The target is a winged helix-turn-helix domain-containing protein from Gammaproteobacteria.

Target sequence: MVEQYWVGDFFVDLSRNQISHQGECQTLAPKALAVLTCLAQNQGKVISLDTLLDTVWPDTVVSPNTLQRSIAQLRKALGDDGKVQGYIQTHAKKGYSLECEVRWGSKRAS

Starting binder sequence: SLSLAEVLDAFARAIDANDIPRSKGYQDEYGVLSNGDDPVLEARWARLIRRYYDRVEARKAAQQ

The predicted pose of the binder on its target:
Amino acid sequence: MVEQYWVGDFFVDLSRNQISHQGECQTLAPKALAVLTCLAQNQGKVISLDTLLDTVWPDTVVSPNTLQRSIAQLRKALGDDGKVQGYIQTHAKKGYSLECEVRWGSKRAS
Amino acid sequence: SLSLAEVLDAFARAIDANDIPRSKGYQDEYGVLSNGDDPVLEARWARLIRRYYDRVEARKAAQQ
């Protein structure tokens, strides 16, 4: 299980449910970070809504709004309003993709 | 600052104006600000998202 990775300049620490950037740290819901991790594991590929729902919420029936809210929260945490240098791209009626370089490993492994 | 209903009003107007950047912005703003406690607003958000996606797909089809 992946514990830590980079999305561009943002460091993701799943053991702490945190994203950090330039000394700033934000806590996100575990399910929101699971969505990000799924997209990161498939960097550059469009992941369908059904695949995201089956992967992150395999044993729970959730409203369609639950995934949409998670995406909105991730975009805010990543400084992404969707206009310039967007990391998470929406592909209408198809799904989402992460269009940012992903590097796996701990913060100090440089 | 806008209420949640006003954010959805702005979303609807941005969709109708075919303003993709603003539409994306208001869609996400509601998702960040709302905790999902108002079922009327939640249902409206879902309907606006569908309308937005339909507009995006129609525009792509017209470009081909």
């Amino acid at each position: 299980m992946v514990e830590q990775y980079w999305v561009g300049d943002f460091f993701v620490d799943l053991s702490r449910n945190q994203i950090s950037h330039q000394g700033e740290c934000q806590t996100l819901a575990p399910k929101a970070l699971a969505v990000l991790t799924c997209l990161a594991q498939n960097q550059g590929k469009v992941i369908s809504l059904d695949t995201l729902l089956d992967t992150v919420w395999p044993d729970t029936v959730v409203s369609p709004n639950t995934l949409q809210r998670s995406i909105a929260q991730l975009r805010k945490a990543l400084g992404d309003d969707g206009k310039v240098q967007g990391y998470i791209q929406t592909h209408a009626k198809k799904g989402y993709s992460l269009e940012c370089e992903v590097r796996w490993g701990s913060k100090r492994a440089s | 600052s806008l209420s949640l209903a006003e954010v959805l009003d702005a979303f609807a107007r941005a969709i109708d104006a075919n303003d993709i950047p603003r539409s994306k912005g208001y869609q996400d703003e509601y998702g960040v600000l709302s905790n999902g406690d108002d079922p009327v607003l939640e249902a409206r958000w879902a309907r606006l998202i569908r309308r937005y996606y339909d507009r995006v797909e129609a525009r792509k089809a017209a470009q081909q």

All structures and binding effects described here were computed, not measured.

K24Y/W45I in the binder, compared with the starting design, produced far looser predicted binding. In helix 3, W45 had packed against target N65, Q68 and R69, while K24 in helix 2 only grazed target G82. The variant could not be docked reliably. Isoleucine may cover too little of the surface the broad tryptophan ring occupied, though the edits were not tested separately.

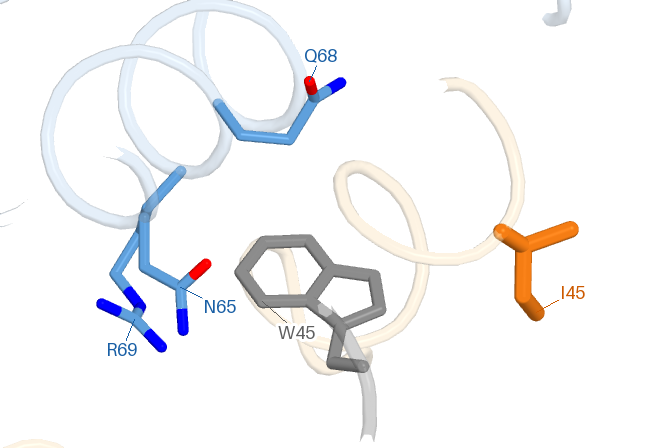
W45I overlaid on the earlier pose near target N65, Q68 and R69, with the old side chain gray, the new one orange and target residues blue. Throughout, dashed lines are the polar contacts of just the one model drawn; the discussion ignores those that don't recur across predictions.

G25A/D28F/Y53D made predicted binding much weaker, with no dependable pose. G25 had made no steady contact, but its helix 2 neighbor D28 had touched target A72 and formed a salt bridge with R75. Y53 in helix 3 had rested on target T90, A92 and K93. Two contact sites changed at once, so the cause was unclear.

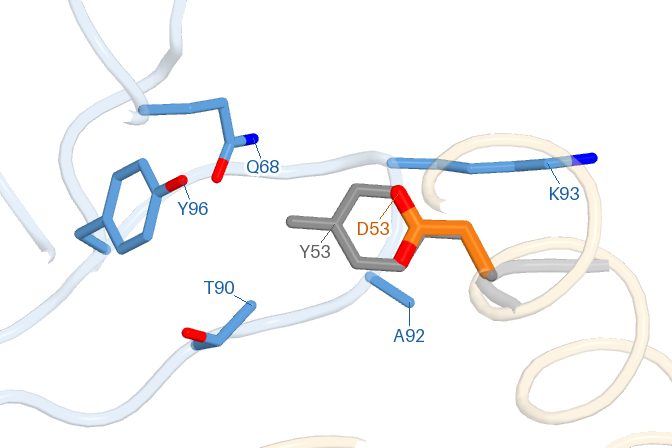
Y53D near target T90, A92 and K93.

With Q27E/G31K/V32I introduced in helix 2, predicted affinity fell sharply, and the binder's placement became uncertain. V32 had packed on target A72 and K76, while Q27 and G31 only skimmed the surface. A lysine in place of glycine may have been too bulky so near target R69, A72 and Q73.

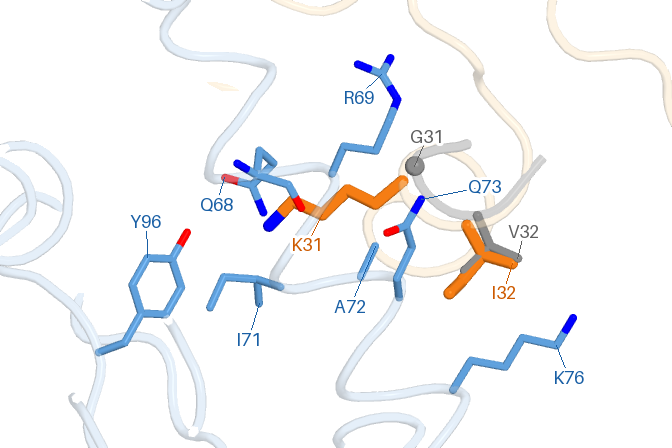
V32I and G31K overlaid on the earlier pose near target R69, A72, Q73 and K76.

For the K24Y/G25A/Y53D variant, predicted affinity relative to the starting design rose greatly, making it the best design so far. Where K24 had hardly reached the target, Y24 hydrogen-bonded to target R75 and D80 and packed against both, as well as G82, V84 and Q85. Tyrosine suits such a mixed patch, offering a ring for packing and a hydroxyl for polar partners. A25 gained contact with target G82, while D53 kept only the contact with A92. All three edits were carried forward. Each had already appeared in a much weaker variant, so company evidently mattered.

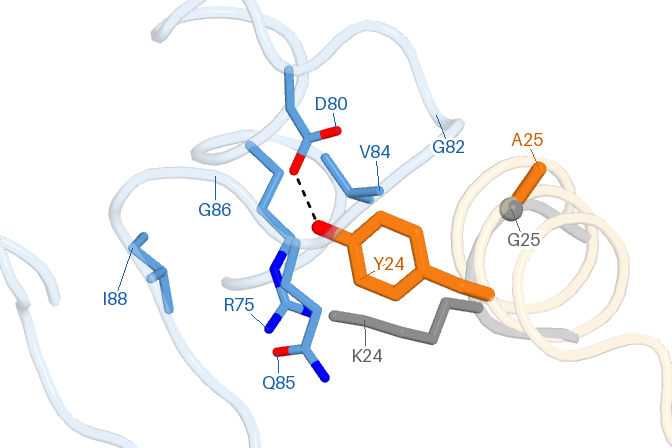
K24Y and G25A near target R75, D80, G82, V84 and Q85.

D28F/A46G/R50N, compared with the best design so far, produced far looser predicted binding. F28 gave up the salt bridge and spread over target A72, R75, K76, D80 and G82, while Y24 lost target V84 and A25 lost G82. Positions 46 and 50 made little contact before or after, but glycine is flexible and may have destabilized helix 3.

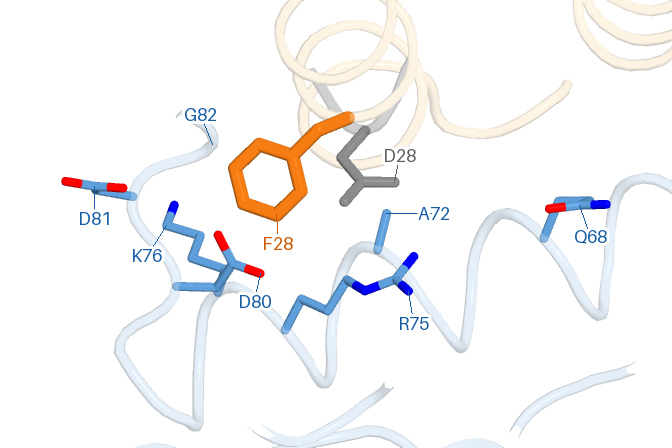
D28F near target A72, R75, K76, D80 and G82.

Q27R/D28F/R50N made predicted binding about the same. The longer R27 turned a faint contact with target Q68 into hydrogen bonds with Q68 and Y96. F28 again traded the salt bridge for broader packing, and N50 just brushed target K93. Meanwhile Y24 lost packing on target D80 and V84, and A25 on G82. Gains and losses perhaps canceled, and the edits were not kept.

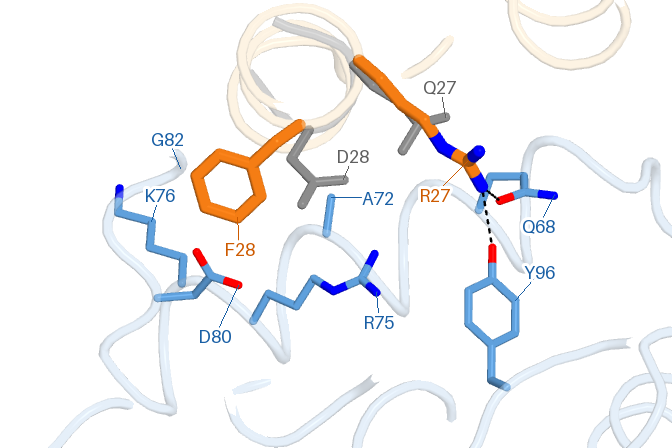
D28F and Q27R near target Q68, A72, R75 and Y96.

With E42L/W45N/E57W introduced in helix 3, predicted affinity fell steeply, and no convincing complex emerged. E42 had hydrogen-bonded to target N65 and formed a salt bridge with R69, which leucine's nonpolar side chain cannot do. E57 had lain against target A92 and K93, and W45 was again replaced by something smaller. Reworking both residues facing target N65 and R69 plausibly removed an anchor.

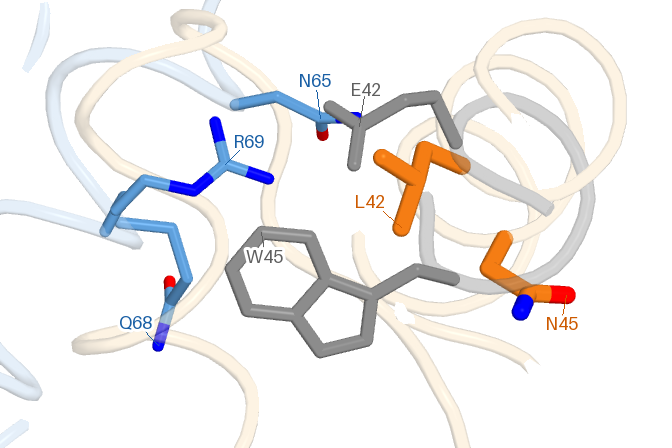
W45N and E42L overlaid on the earlier pose near target N65, Q68 and R69.

For the G31N/V32E/E57F variant, predicted affinity dropped far below that of the best design so far, without a reliable pose. The edits enlarged the glycine beside target A72, charged the valine that had packed on A72 and K76, and removed an acid beside target K93. Any of these could have contributed.

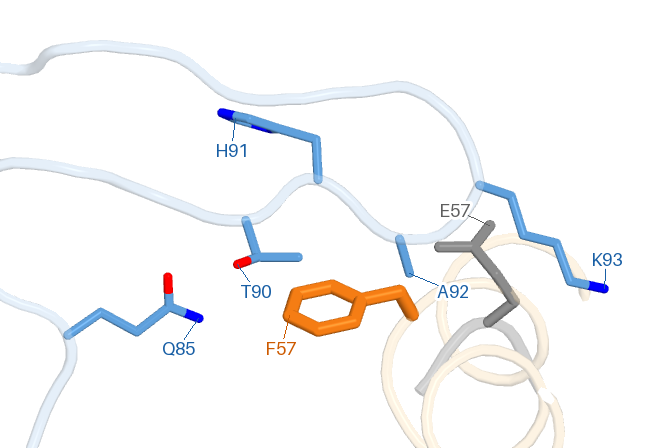
E57F overlaid on the earlier pose near target A92 and K93.

F11M/Y26L produced looser predicted binding. Neither position, in helices 1 and 2 respectively, touched the target steadily before or after, so the contacts did not explain the result. Losing two aromatic rings may have altered the binder's own packing.

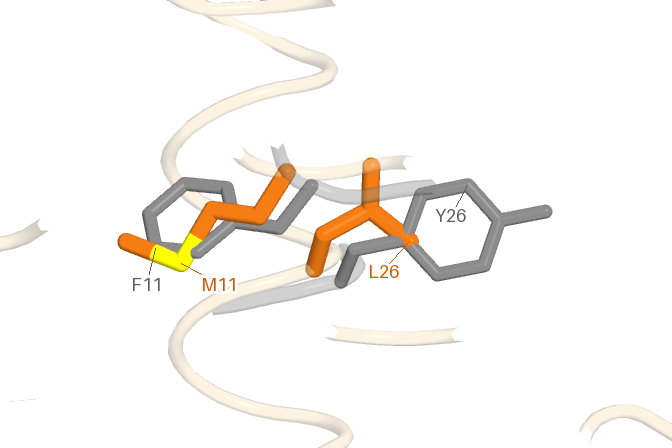
F11M and Y26L, with no target residue close enough to be drawn.

Q27R/D28F made predicted binding much weaker, leaving no trustworthy pose. As before, it replaced the light contact with target Q68 and the salt bridge to R75. Yet the same pair had broken even alongside R50N. Position 50 therefore mattered in this background, although its faint contact offered no clear reason.

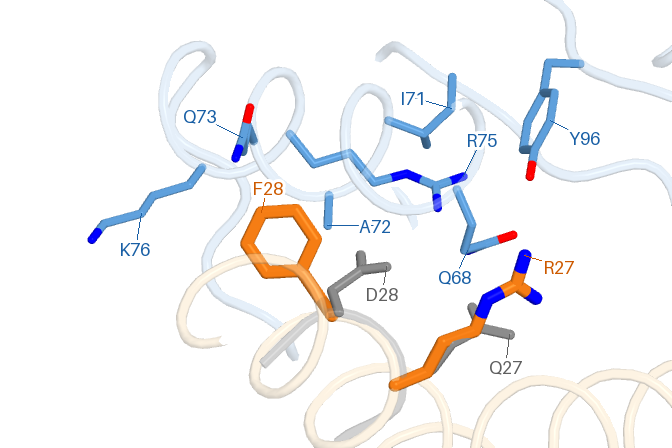
D28F and Q27R overlaid on the earlier pose near target Q68, A72 and R75.

With S34Y/D53G introduced, predicted affinity fell a long way, and the binder found no settled position. S34, in the loop after helix 2, had made a backbone hydrogen bond with target R69, and D53 had touched target A92. A large ring might have disturbed the loop, or glycine might have loosened helix 3.

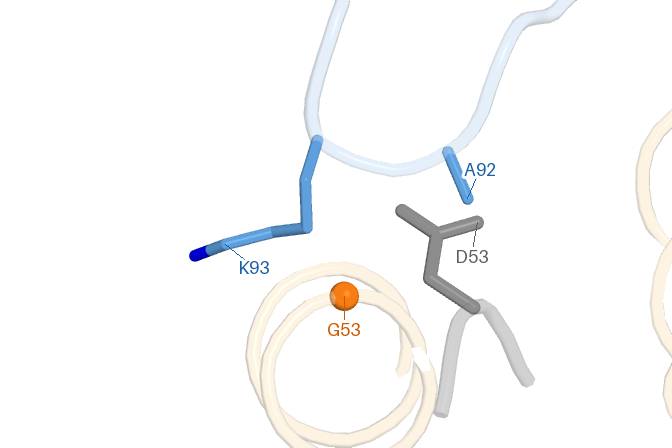
D53G near target A92 and K93.

For the D28F/Y52L variant, predicted affinity rose, and it became the best design so far. F28 surrendered the salt bridge but packed on target I71, A72 and R75, reaching a hydrophobic isoleucine that it had not contacted in earlier variants. Y24 gained packing on target T90, while losing its hydrogen bonds to R75 and D80 and its packing on R75. Position 52 in helix 3 had no steady target contact either way. Given the mixed history of D28F, L52 may have helped indirectly, but neither edit was tested alone. Both were carried forward.

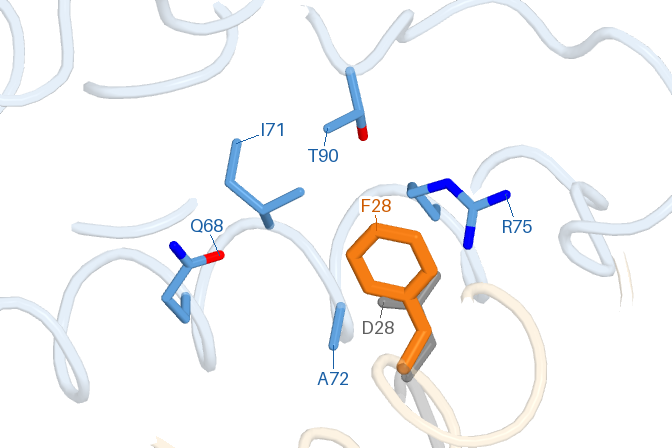
D28F near target I71, A72 and R75.

Q27Y/G31E, compared with this new best design, produced far looser predicted binding and no credible docking. Q27 had lightly touched target Q68 and Y96, and G31 had lain near target R69, A72 and Q73. Lysine, asparagine and glutamate at position 31 had now all appeared in much weaker variants, hinting at limited room regardless of charge.

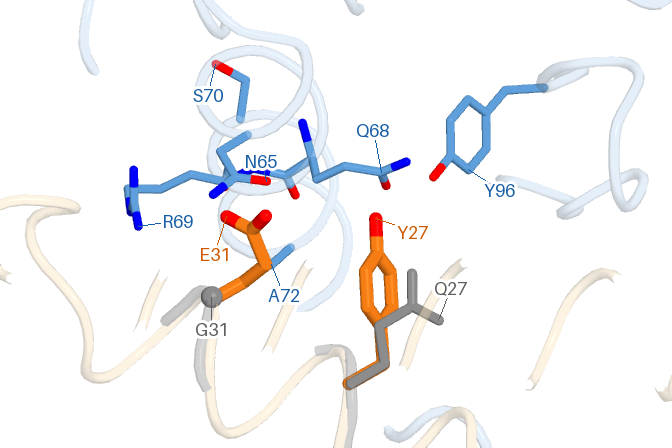
G31E and Q27Y overlaid on the earlier pose near target Q68, R69, A72 and Y96.

A25G/F28M/Y30M made predicted binding weaker. The flexible M28 lost target I71, kept A72 and R75, and extended to K76, D80, D81 and G82. G25 stayed at the fringe, M30 lost a faint contact with target R69, and S34 lost its backbone hydrogen bond to R69, although E42 gained packing on target N65. Touching more residues did not make a better design.

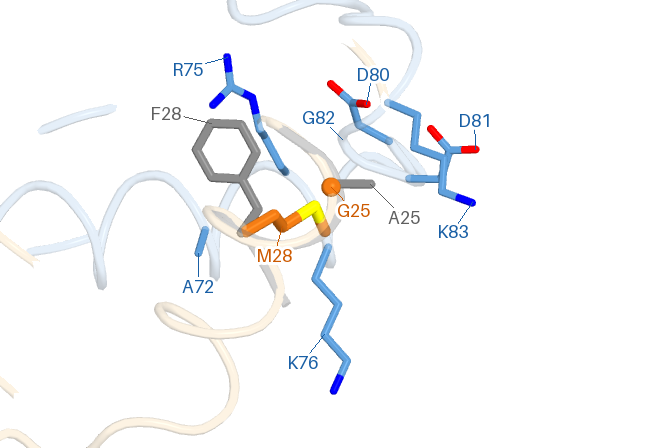
F28M and A25G near target A72, R75, K76 and the D80 to K83 stretch.

With A25L/S34L/D53N introduced, predicted affinity fell heavily, and the pose was unresolved. A25 had sat close to target D81 and K83, where leucine may not fit. The variant also put a bulky residue at the loop position bonded to target R69, and removed the negative charge of D53, which by now packed on target K93 as well as A92.

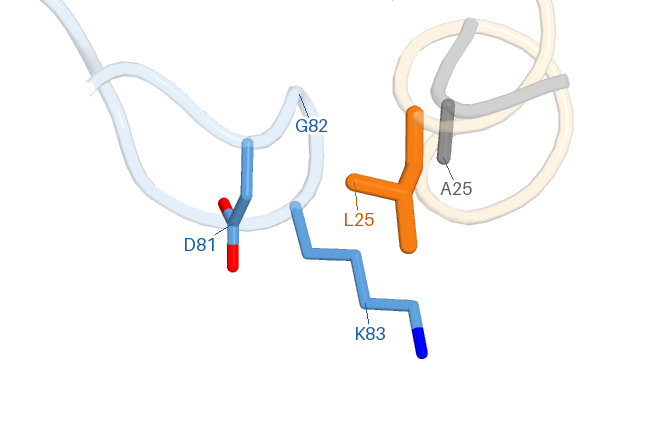
A25L overlaid on the earlier pose near target D81, G82 and K83.

For the F28Q/E42D variant, predicted affinity fell far below that of the best design so far. The polar Q28 kept target A72 and hydrogen-bonded to the backbone of D80 and G82, but no longer packed on I71 or R75. The shorter D42 retained the salt bridge to target R69 and the backbone hydrogen bond with N65, but lost the other bond to N65. Elsewhere, D53 lost target K93 and E57 gained A92. The new polar contacts apparently did not repay the losses.

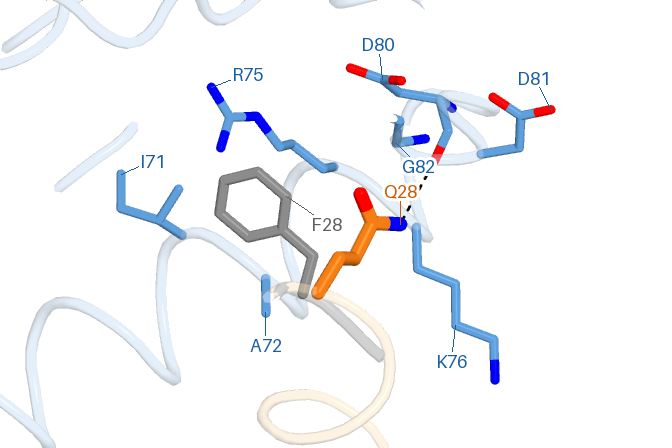
F28Q near target I71, A72, R75, D80 and G82.

I49Q/D54K in helix 3 produced much looser predicted binding. I49 had packed on target Q68, which Q49 scarcely reached. K54 replaced a salt bridge to target K93 with a glancing contact between like charges, probably an unfavorable trade. F28 also slipped off target I71 toward K76 and D81, while A25 gained packing on K83.

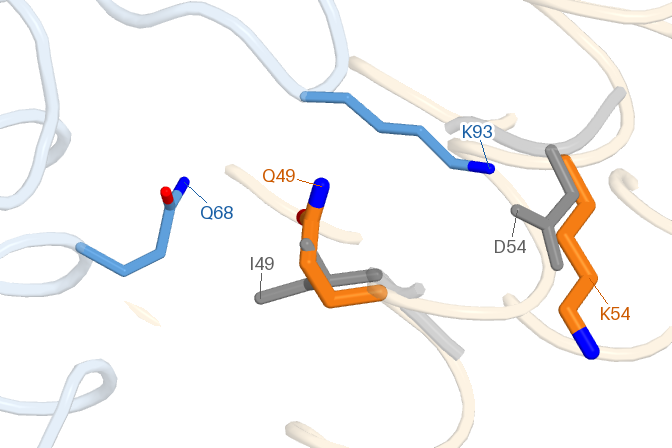
I49Q and D54K near target Q68 and K93.

R22H/S34E/N35Y made predicted binding far weaker, with no dependable pose. Replacing R22 in helix 2 might have eased repulsion from target K83, but no net benefit appeared. S34 had bonded to target R69, and N35 had brushed it. As with tyrosine and leucine at position 34, a larger residue may have disrupted this loop.

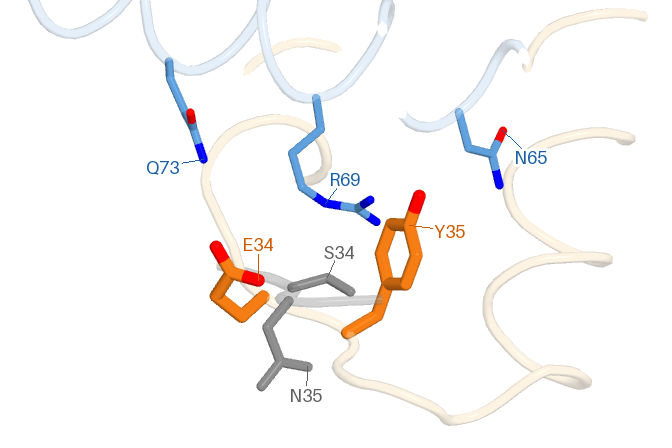
S34E and N35Y overlaid on the earlier pose near target N65, R69 and Q73.

The best design overall carried K24Y/G25A/D28F/Y52L/Y53D. It had a confidently modelled interface and was predicted to bind far better than the starting design.

Final binder sequence: SLSLAEVLDAFARAIDANDIPRSYAYQFEYGVLSNGDDPVLEARWARLIRRLDDRVEARKAAQQ

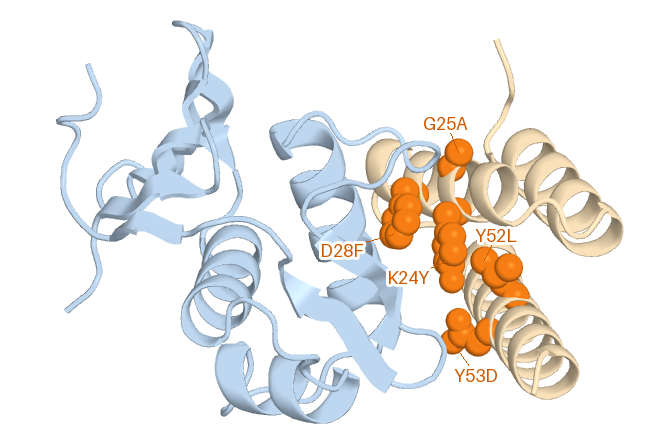
The final complex, with the target pale blue, the binder pale orange and side chains that differ from the start as orange spheres.

The predictions favor a binder that lays nonpolar side chains along the target's helix and places acids beside its basic residues. On binder helix 2, that means aromatic Y24 against target T90, F28 against I71, A72 and R75, and compact V32 against A72 and K76. F28 depended on context, appearing in an improved design only alongside L52.

On binder helix 3, the predictions favor a broad W45 over target N65, Q68 and R69, nonpolar I49 on Q68 and V56 on A92. Long, acidic E42 serves target N65 and R69, while D53, D54 and E57 gather around K93.

They also favor keeping binder A25, G31 and S34 small. The changes to avoid appear to be bulk at those positions, shrinking W45, removing the acids and stripping out the aromatics at 11 and 26. Because every variant combined edits, these preferences remain inferences rather than isolated effects.